# Nanobody recognition of an Aerococcus acetyltransferase

The target was the [ribosomal protein bS18]-alanine N-acetyltransferase of Aerococcus.

Target sequence: MPHIARDWLERGLASPRLYLFLLLDEKQVVLAAATFQLLADEGELLHFAVSPQRRRQGLGAFLLTQALVYLEEQGLARCFLEVRAHNIPAQALYESQRFKCIDQRENYYQDNHEDAKVYLWERSTSDNNIGN

Starting nanobody, numbered sequentially rather than by an antibody scheme: EVQLLESGGGEVQPGGSLRLSCAASGFTFSDYSMSWYRQAPGKQREWVSVIFRSGGTSYAESVKGRFTISRDNAKNTLYLQMSSLRAEDTAVYYCAKLSISRDGNIISLYQYWGQGTLVTVKP

Co-folded model of the target and the binder:
């Protein structure tokens, strides 16, 4: 996990549209990380990882929720991602974070010609009682 | 200074219930998401549940349906209602506050921790 986080930091520093979210413990050890590419009010979740020792602990759901809350406050209106059609655990995680499947692209992944499912998160617009 | 003080731990039989509390001070409680973590003897600390400042909640798979996180912003207090307790729930339970810092395009999320309260589920 530490060298993965370092690699992500270096990529984040190299591109002005790449944003890196890190979930840290009290010793500054990276527990989870997510990379977004942002343009105007749209974004794409490019990479997402949870420490292998910390999987099934809900850290991924926590990181994604907090990242999307932060980005929404910065003006994000929509966020896309692609995920392998056979990756049911990741799909369940994204659905739990208000992503909805909007498309399926045939033979998307070059290694095994696996389909991709495309998910969309949208900023809430149905609630006229916006708090602080 | 951020202070988080957990209470409500104790010994309980399998299938029993406990309610944990976390008294918070040193920050505007209602502005922050709050979490529970736990650490069993000899194991790494693991996430249990989060309640967001919006009121939304999420749970680890191992506790979903058995634990309920809640907050009382007027009392600056976080709660964890635990039911259907099992031996594997034995742990020190920690309250945690999320902090966010930004350095350019890097956004770091850091957890402040309480001292913990011990929950023991008897065999």
């Amino acid at each position: 996990m530490p060298h993965i986080a370092r690699d992500w930091l270096e990529r984040g520093l190299a591109s002005p549209r790449l944003y890196l979210f890190l979930l840290l413990d009290e010793k500054q050890v990276v527990l989870a990380a997510a990379t977004f590419q942002l343009l105007a009010d749209e974004g794409e979740l490019l990479h997402f990882a949870v420490s292998p020792q910390r999987r099934r602990q809900g850290l991924g759901a926590f990181l994604l929720t907090q990242a999307l809350v932060y980005l929404e406050e910065q003006g994000l209106a929509r966020c896309f991602l692609e995920v392998r059609a056979h990756n049911i655990p990741a799909q369940a995680l994204y659905e739990s974070q208000r992503f909805k499947c909007i498309d399926q692209r045939e033979n998307y992944y070059q290694d095994n010609h696996e389909d991709a499912k495309v998910y969309l998160w949208e900023r809430s617009t149905s609630d006229n009682n916006i708090g602080n | 200074e951020v202070q988080l003080l957990e209470s409500g731990g104790g010994e309980v039989q399998p299938g029993g219930s406990l309610r944990l509390s976390c008294a918070a001070s040193g920050f505007t409680f209602s502005d922050y998401s709050m979490s529970w973590y736990r650490q069993a003897p000899g194991k790494q600390r693991e996430w249990v549940s989060v309640i967001f400042r919006s009121g939304g909640t999420s749970y680890a798979e191992s506790v979903k349906g058995r634990f309920t996180i809640s907050r009382d912003n007027a009392k600056n207090t976080l709660y964890l209602q635990m039911s259907s307790l099992r031996a594997e729930d034995t742990a020190v339970y920690y309250c945690a506050k999320l902090s966010i810092s930004r350095d350019g395009n890097i956004i770091s999320l850091y957890q402040y921790w309480g001292q913990g309260t011990l929950v023991t589920v008897k065999p």

All structures and binding outcomes described here were computed, not measured.

## CDR3 on the target's helix and strand

In trial 1, the variant with L to P at position 98 and I to Y at position 100 was predicted to bind better than the starting design. Binder L98 had rested against target F62 and Q66, whereas the proline found no stable partner. Y100, like the isoleucine, lay against target Y70. The pose shifted, and binder R53 added packing to its salt bridge with target E73. Aromatic pairing or a stiffer loop may have helped, but neither replacement was tested alone. This variant became the template, the best design so far and the basis for further trials.

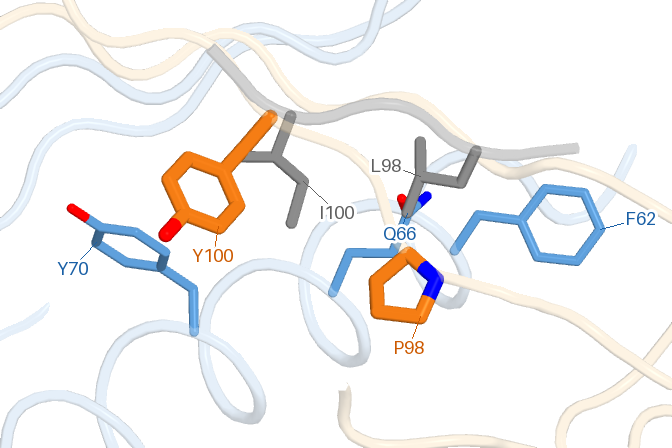
L to P at position 98 and I to Y at position 100 near target F62, Q66 and Y70, with old side chains gray, new ones orange and target residues blue. Dashes in these pictures mark polar contacts in a single prediction; the text goes by what most predictions agree on, which may be fewer bonds.

Following S to M at position 108 in trial 2, the complex showed impaired predicted binding. The serine had sat against target L24, and the variant could not be placed reliably. Methionine ordinarily suits a leucine neighbour, so space may have been the limitation.

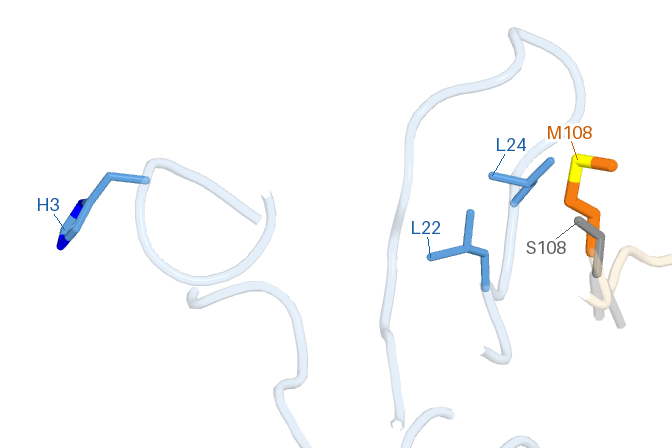
S to M at position 108, with target H3, L22 and L24.

Where N to W at position 105 was made, in trial 3, predicted affinity fell sharply. The asparagine had hydrogen-bonded to the backbone of target P16 and L18 and leaned on Y19, while its main chain paired with that of target L20. No dependable pose emerged with tryptophan, whose large ring probably could not reproduce the bonds of a compact amide.

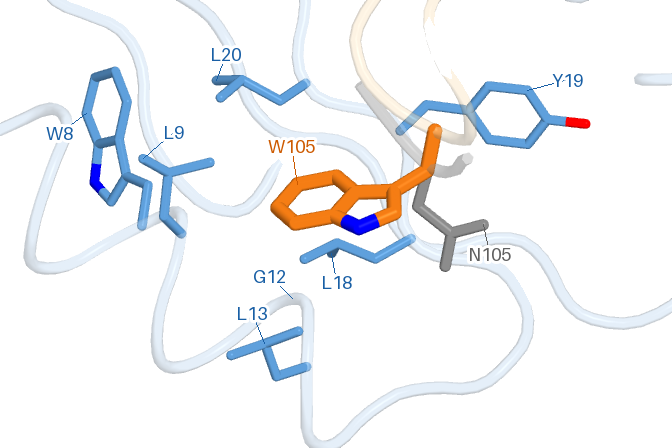
N to W at position 105, with target L18, Y19 and L20 among its neighbours.

For the variant with N to K at position 105, in trial 4, the modelled interface bound far worse. The asparagine's network again gave way to an uncertain pose. Lysine can donate hydrogen bonds but is long and charged, which suggested that the site needed a particular geometry as well as polarity.

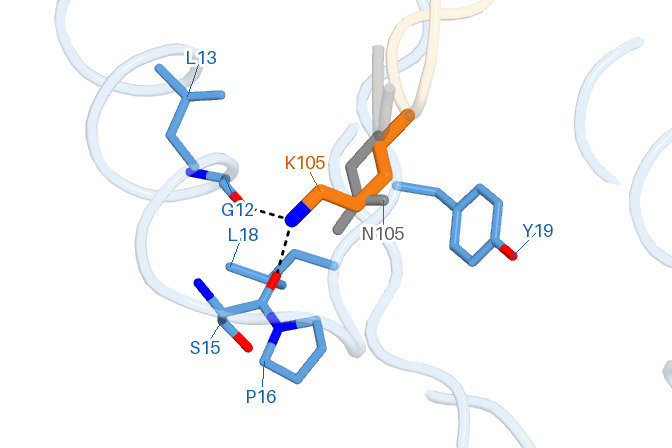
N to K at position 105, with target S15, P16, L18 and Y19.

After Y to P at position 100 and N to T at position 105, in trial 5, computed binding was severely impaired. The pair removed both the ring that met target Y70 and the amide that bonded to target P16 and L18, and the arrangement of the complex was unresolved. Proline may have distorted the loop, or threonine may have been too short.

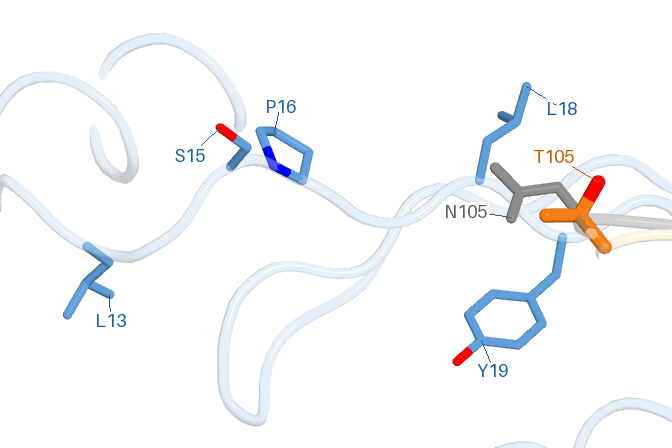
N to T at position 105, with target P16, L18 and Y19.

## CDR2 and the length of CDR3

With S to D at position 58, in trial 6, the binder's expected affinity slipped. This CDR2 serine had lain against target R98 and hydrogen-bonded to it, whereas aspartate only grazed target S96 and R98. Although the charges were complementary, no salt bridge appeared to compensate for the lost bond.

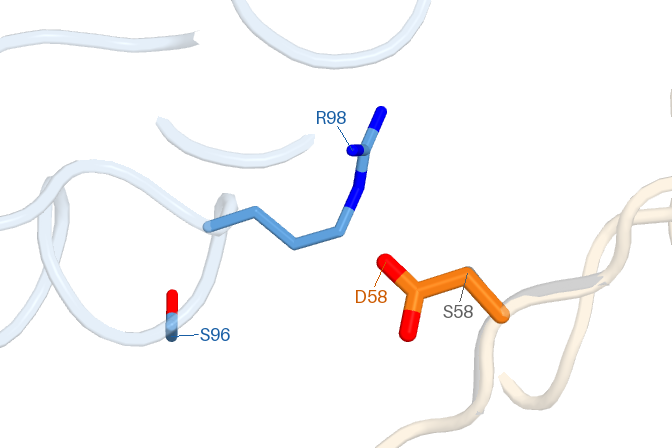
S to D at position 58 near target S96 and R98, with the old binder laid onto the new pose.

The trial 7 variant, with N to T at position 105 and I to L at position 106, was predicted to bind far worse. Binder I106 had nestled among target L9, L13 and L22, next to the bonds made by N105, and the variant had no trustworthy pose. Leucine preserved the hydrophobic character, so the earlier trials made loss of the asparagine the likelier cause, without clearing the change at 106.

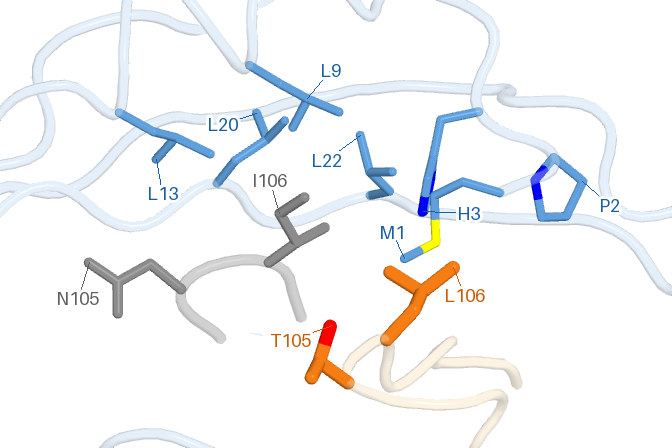
N to T at position 105 and I to L at position 106 near target L9, L13 and L22, with the variant laid onto the earlier pose.

Following Q to G at position 111 in trial 8, the complex showed improved predicted binding. The glutamine had pressed against target Q66, while glycine merely brushed target L23 and F62. As the pose shifted, binder S35 gained a hydrogen bond to target Q66, and binder Y100 bonded to both its side chain and its backbone. Binder R53 lost its packing against target E73. Removing a side chain apparently gave better partners access to Q66, and this variant became the template.

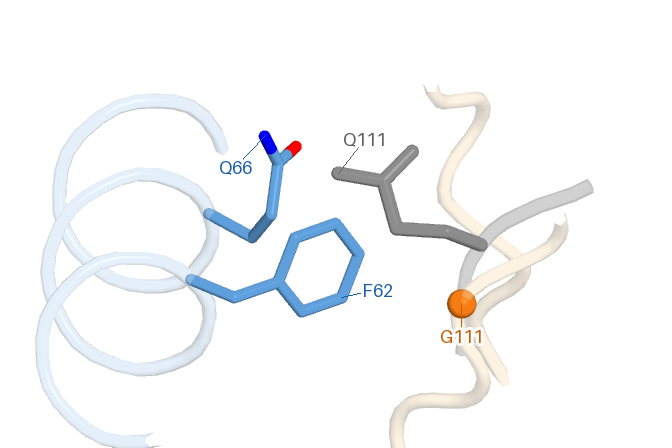
Q to G at position 111, with target F62 and Q66.

Where G to Y at position 55 and Y to L at position 100 were made, in trial 9, predicted affinity declined. Binder G55 had lacked a lasting contact, and the tyrosine scarcely reached target N128. L100 still met target Y70, and binder I107 gained contact with target Y19, but the hydrogen bonds from position 100 to target Q66 disappeared. Their loss was a plausible cause, since leucine offers hydrophobic surface without a hydroxyl, though the two replacements were not separated.

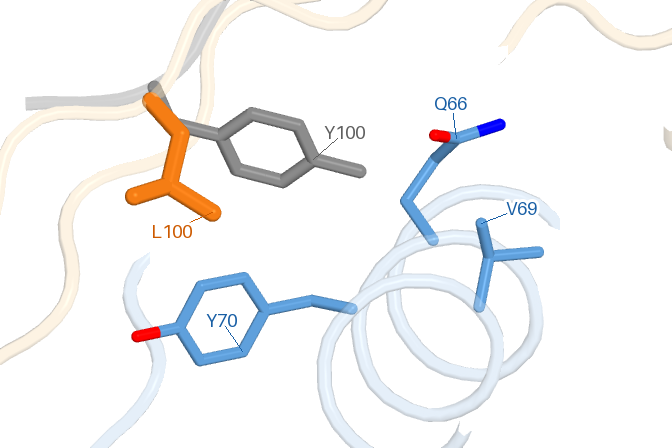
Y to L at position 100, with target Q66, V69 and Y70.

For the variant with I to F at position 107, in trial 10, the modelled interface bound much more weakly. Binder I107 had paired its main chain with target L20 and L22 and fitted its side chain against target F21 and Y70. With phenylalanine the pose was uncertain. The ring may have been too bulky for a site that suited a β-branched, strand-favoring residue.

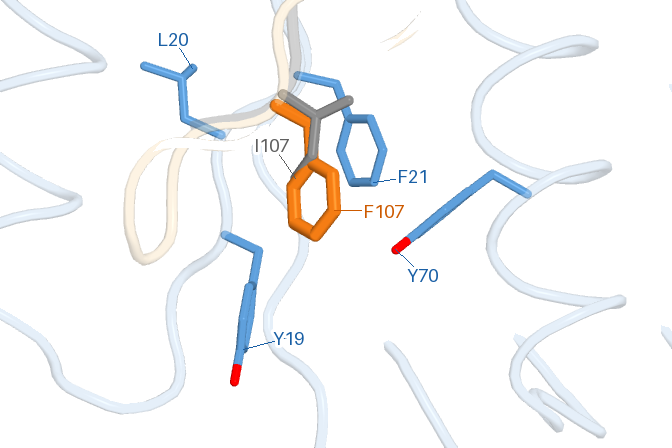
I to F at position 107, with target Y19, L20, F21 and Y70.

## Contacts across the three loops

After S to D at position 33 and K to Q at position 97, in trial 11, computed binding was impaired. Binder S33, in CDR1, had hydrogen-bonded to target E73, and aspartate brought a like charge beside that glutamate. Position 97 made no persistent contact in either form. The salt bridge from binder R53 to E73 vanished, as did the bonds from binder S35 and S58 to target Q66 and R98, respectively. Repulsion was the simplest reading, although an indirect effect of position 97 remained possible.

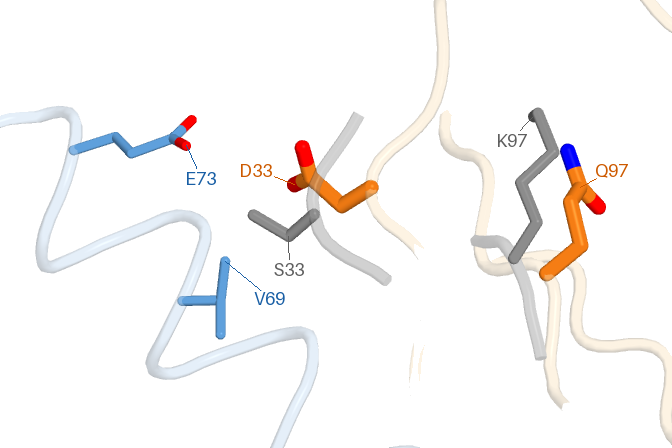
S to D at position 33 and K to Q at position 97, with target V69 and E73.

With I to A at position 107 and S to I at position 108, in trial 12, expected affinity dropped steeply. The variant could not be positioned with any certainty. Alanine probably left a gap beside target F21 and Y70, while isoleucine may have crowded target L24. Either would agree with the close fit suggested by trials 2 and 10.

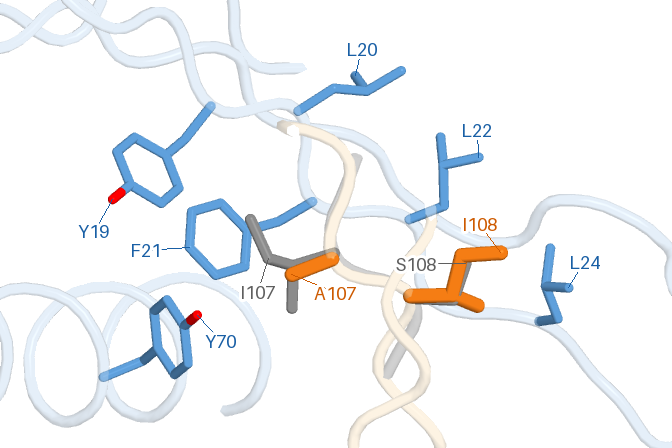
I to A at position 107 and S to I at position 108, with target F21, L22, L24 and Y70.

In trial 13, the variant with A to D at position 96 was predicted to bind far worse. The alanine had made only glancing contact with target F62, and aspartate yielded no reliable pose. So small a contact did not explain so large a loss, though a charge in nonpolar surroundings may have disturbed the base of CDR3.

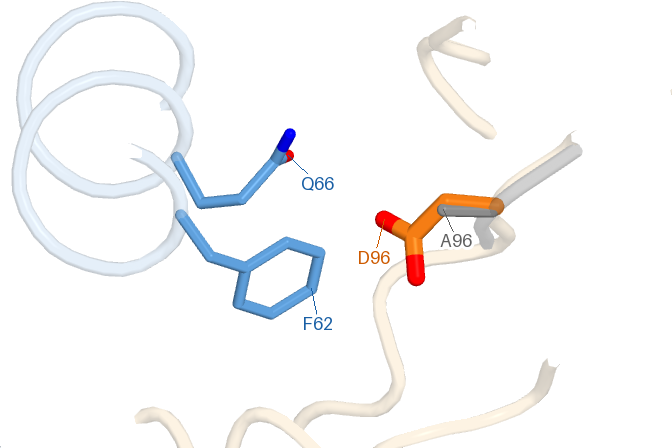
A to D at position 96 near target F62 and Q66, with the variant laid onto the earlier pose.

Following P to M at position 98 and Y to H at position 110 in trial 14, the complex showed weaker predicted binding. In the template, P98 had come to rest on target Q66. Methionine met target V69 instead, and binder Y100 lost its bonds to Q66. H110 kept the tyrosine's contact with target L24, but neither its packing against target D25 nor its hydrogen bond to Q28. Either set of losses could have mattered.

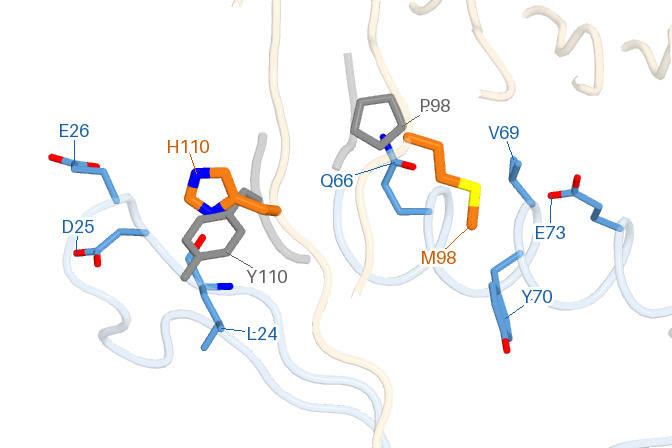
P to M at position 98 and Y to H at position 110, with target L24, D25, Q66 and V69.

Where S to Y at position 58 and D to I at position 103 were made, in trial 15, predicted affinity climbed greatly. In place of the serine's bond to target R98, tyrosine lay against target E72, R98 and S124 and hydrogen-bonded to E72 and the S124 backbone. Neither residue at 103 held a steady contact. In the binder's framework, Y37 gained packing against target A61, while Q39 and the R45 main chain bonded to the backbone of target R56. Binder S33 lost its bond to target E73. The contacts pointed to the tyrosine's reach and hydroxyl, but removing the charge at 103 may also have contributed. Both replacements were kept.

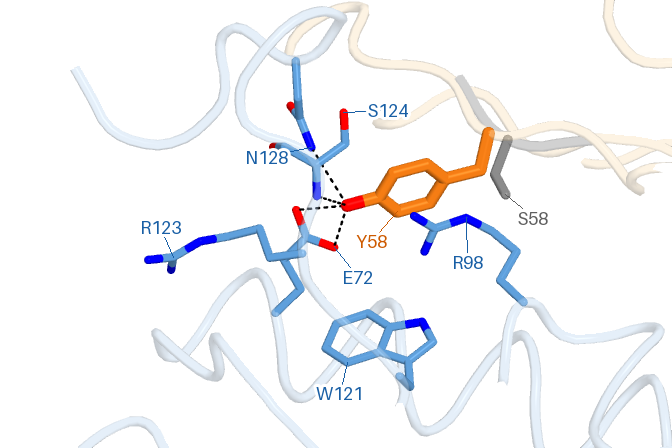
S to Y at position 58, with target E72, R98 and S124.

## The whole interface

The trial 15 variant was the best overall and was predicted to bind far better than the start. It carried Y58, P98, Y100, I103 and G111.

Final sequence: EVQLLESGGGEVQPGGSLRLSCAASGFTFSDYSMSWYRQAPGKQREWVSVIFRSGGTYYAESVKGRFTISRDNAKNTLYLQMSSLRAEDTAVYYCAKPSYSRIGNIISLYGYWGQGTLVTVKP

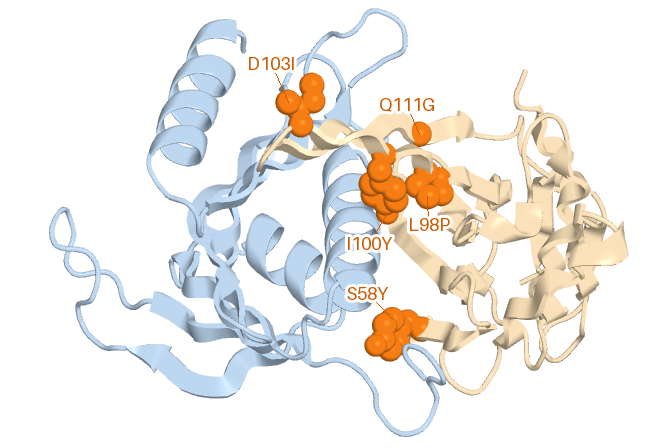
The final complex, with the target pale blue, the binder pale orange and side chains that differ from the start as orange spheres.

The predictions favored a CDR3 that paired its backbone with the target strand from L20 to L24. On the binder, this meant asparagine at 105 for backbone hydrogen bonds, closely fitting isoleucine at 107 and small serine at 108. Aliphatic residues at 106 and 109 and tyrosine at 110 completed that surface.

Around target Q66 and Y70, they favored a binder tyrosine at 100 that could both pack and hydrogen-bond, accompanied by S35, P98 and the room left by G111. Binder R53 complemented target E73, and the best design set another tyrosine, at 58, against target E72, R98 and S124.

They disfavored replacing binder N105, resizing I107, enlarging S108 and placing aspartate at 58, 96 or, less certainly, 33.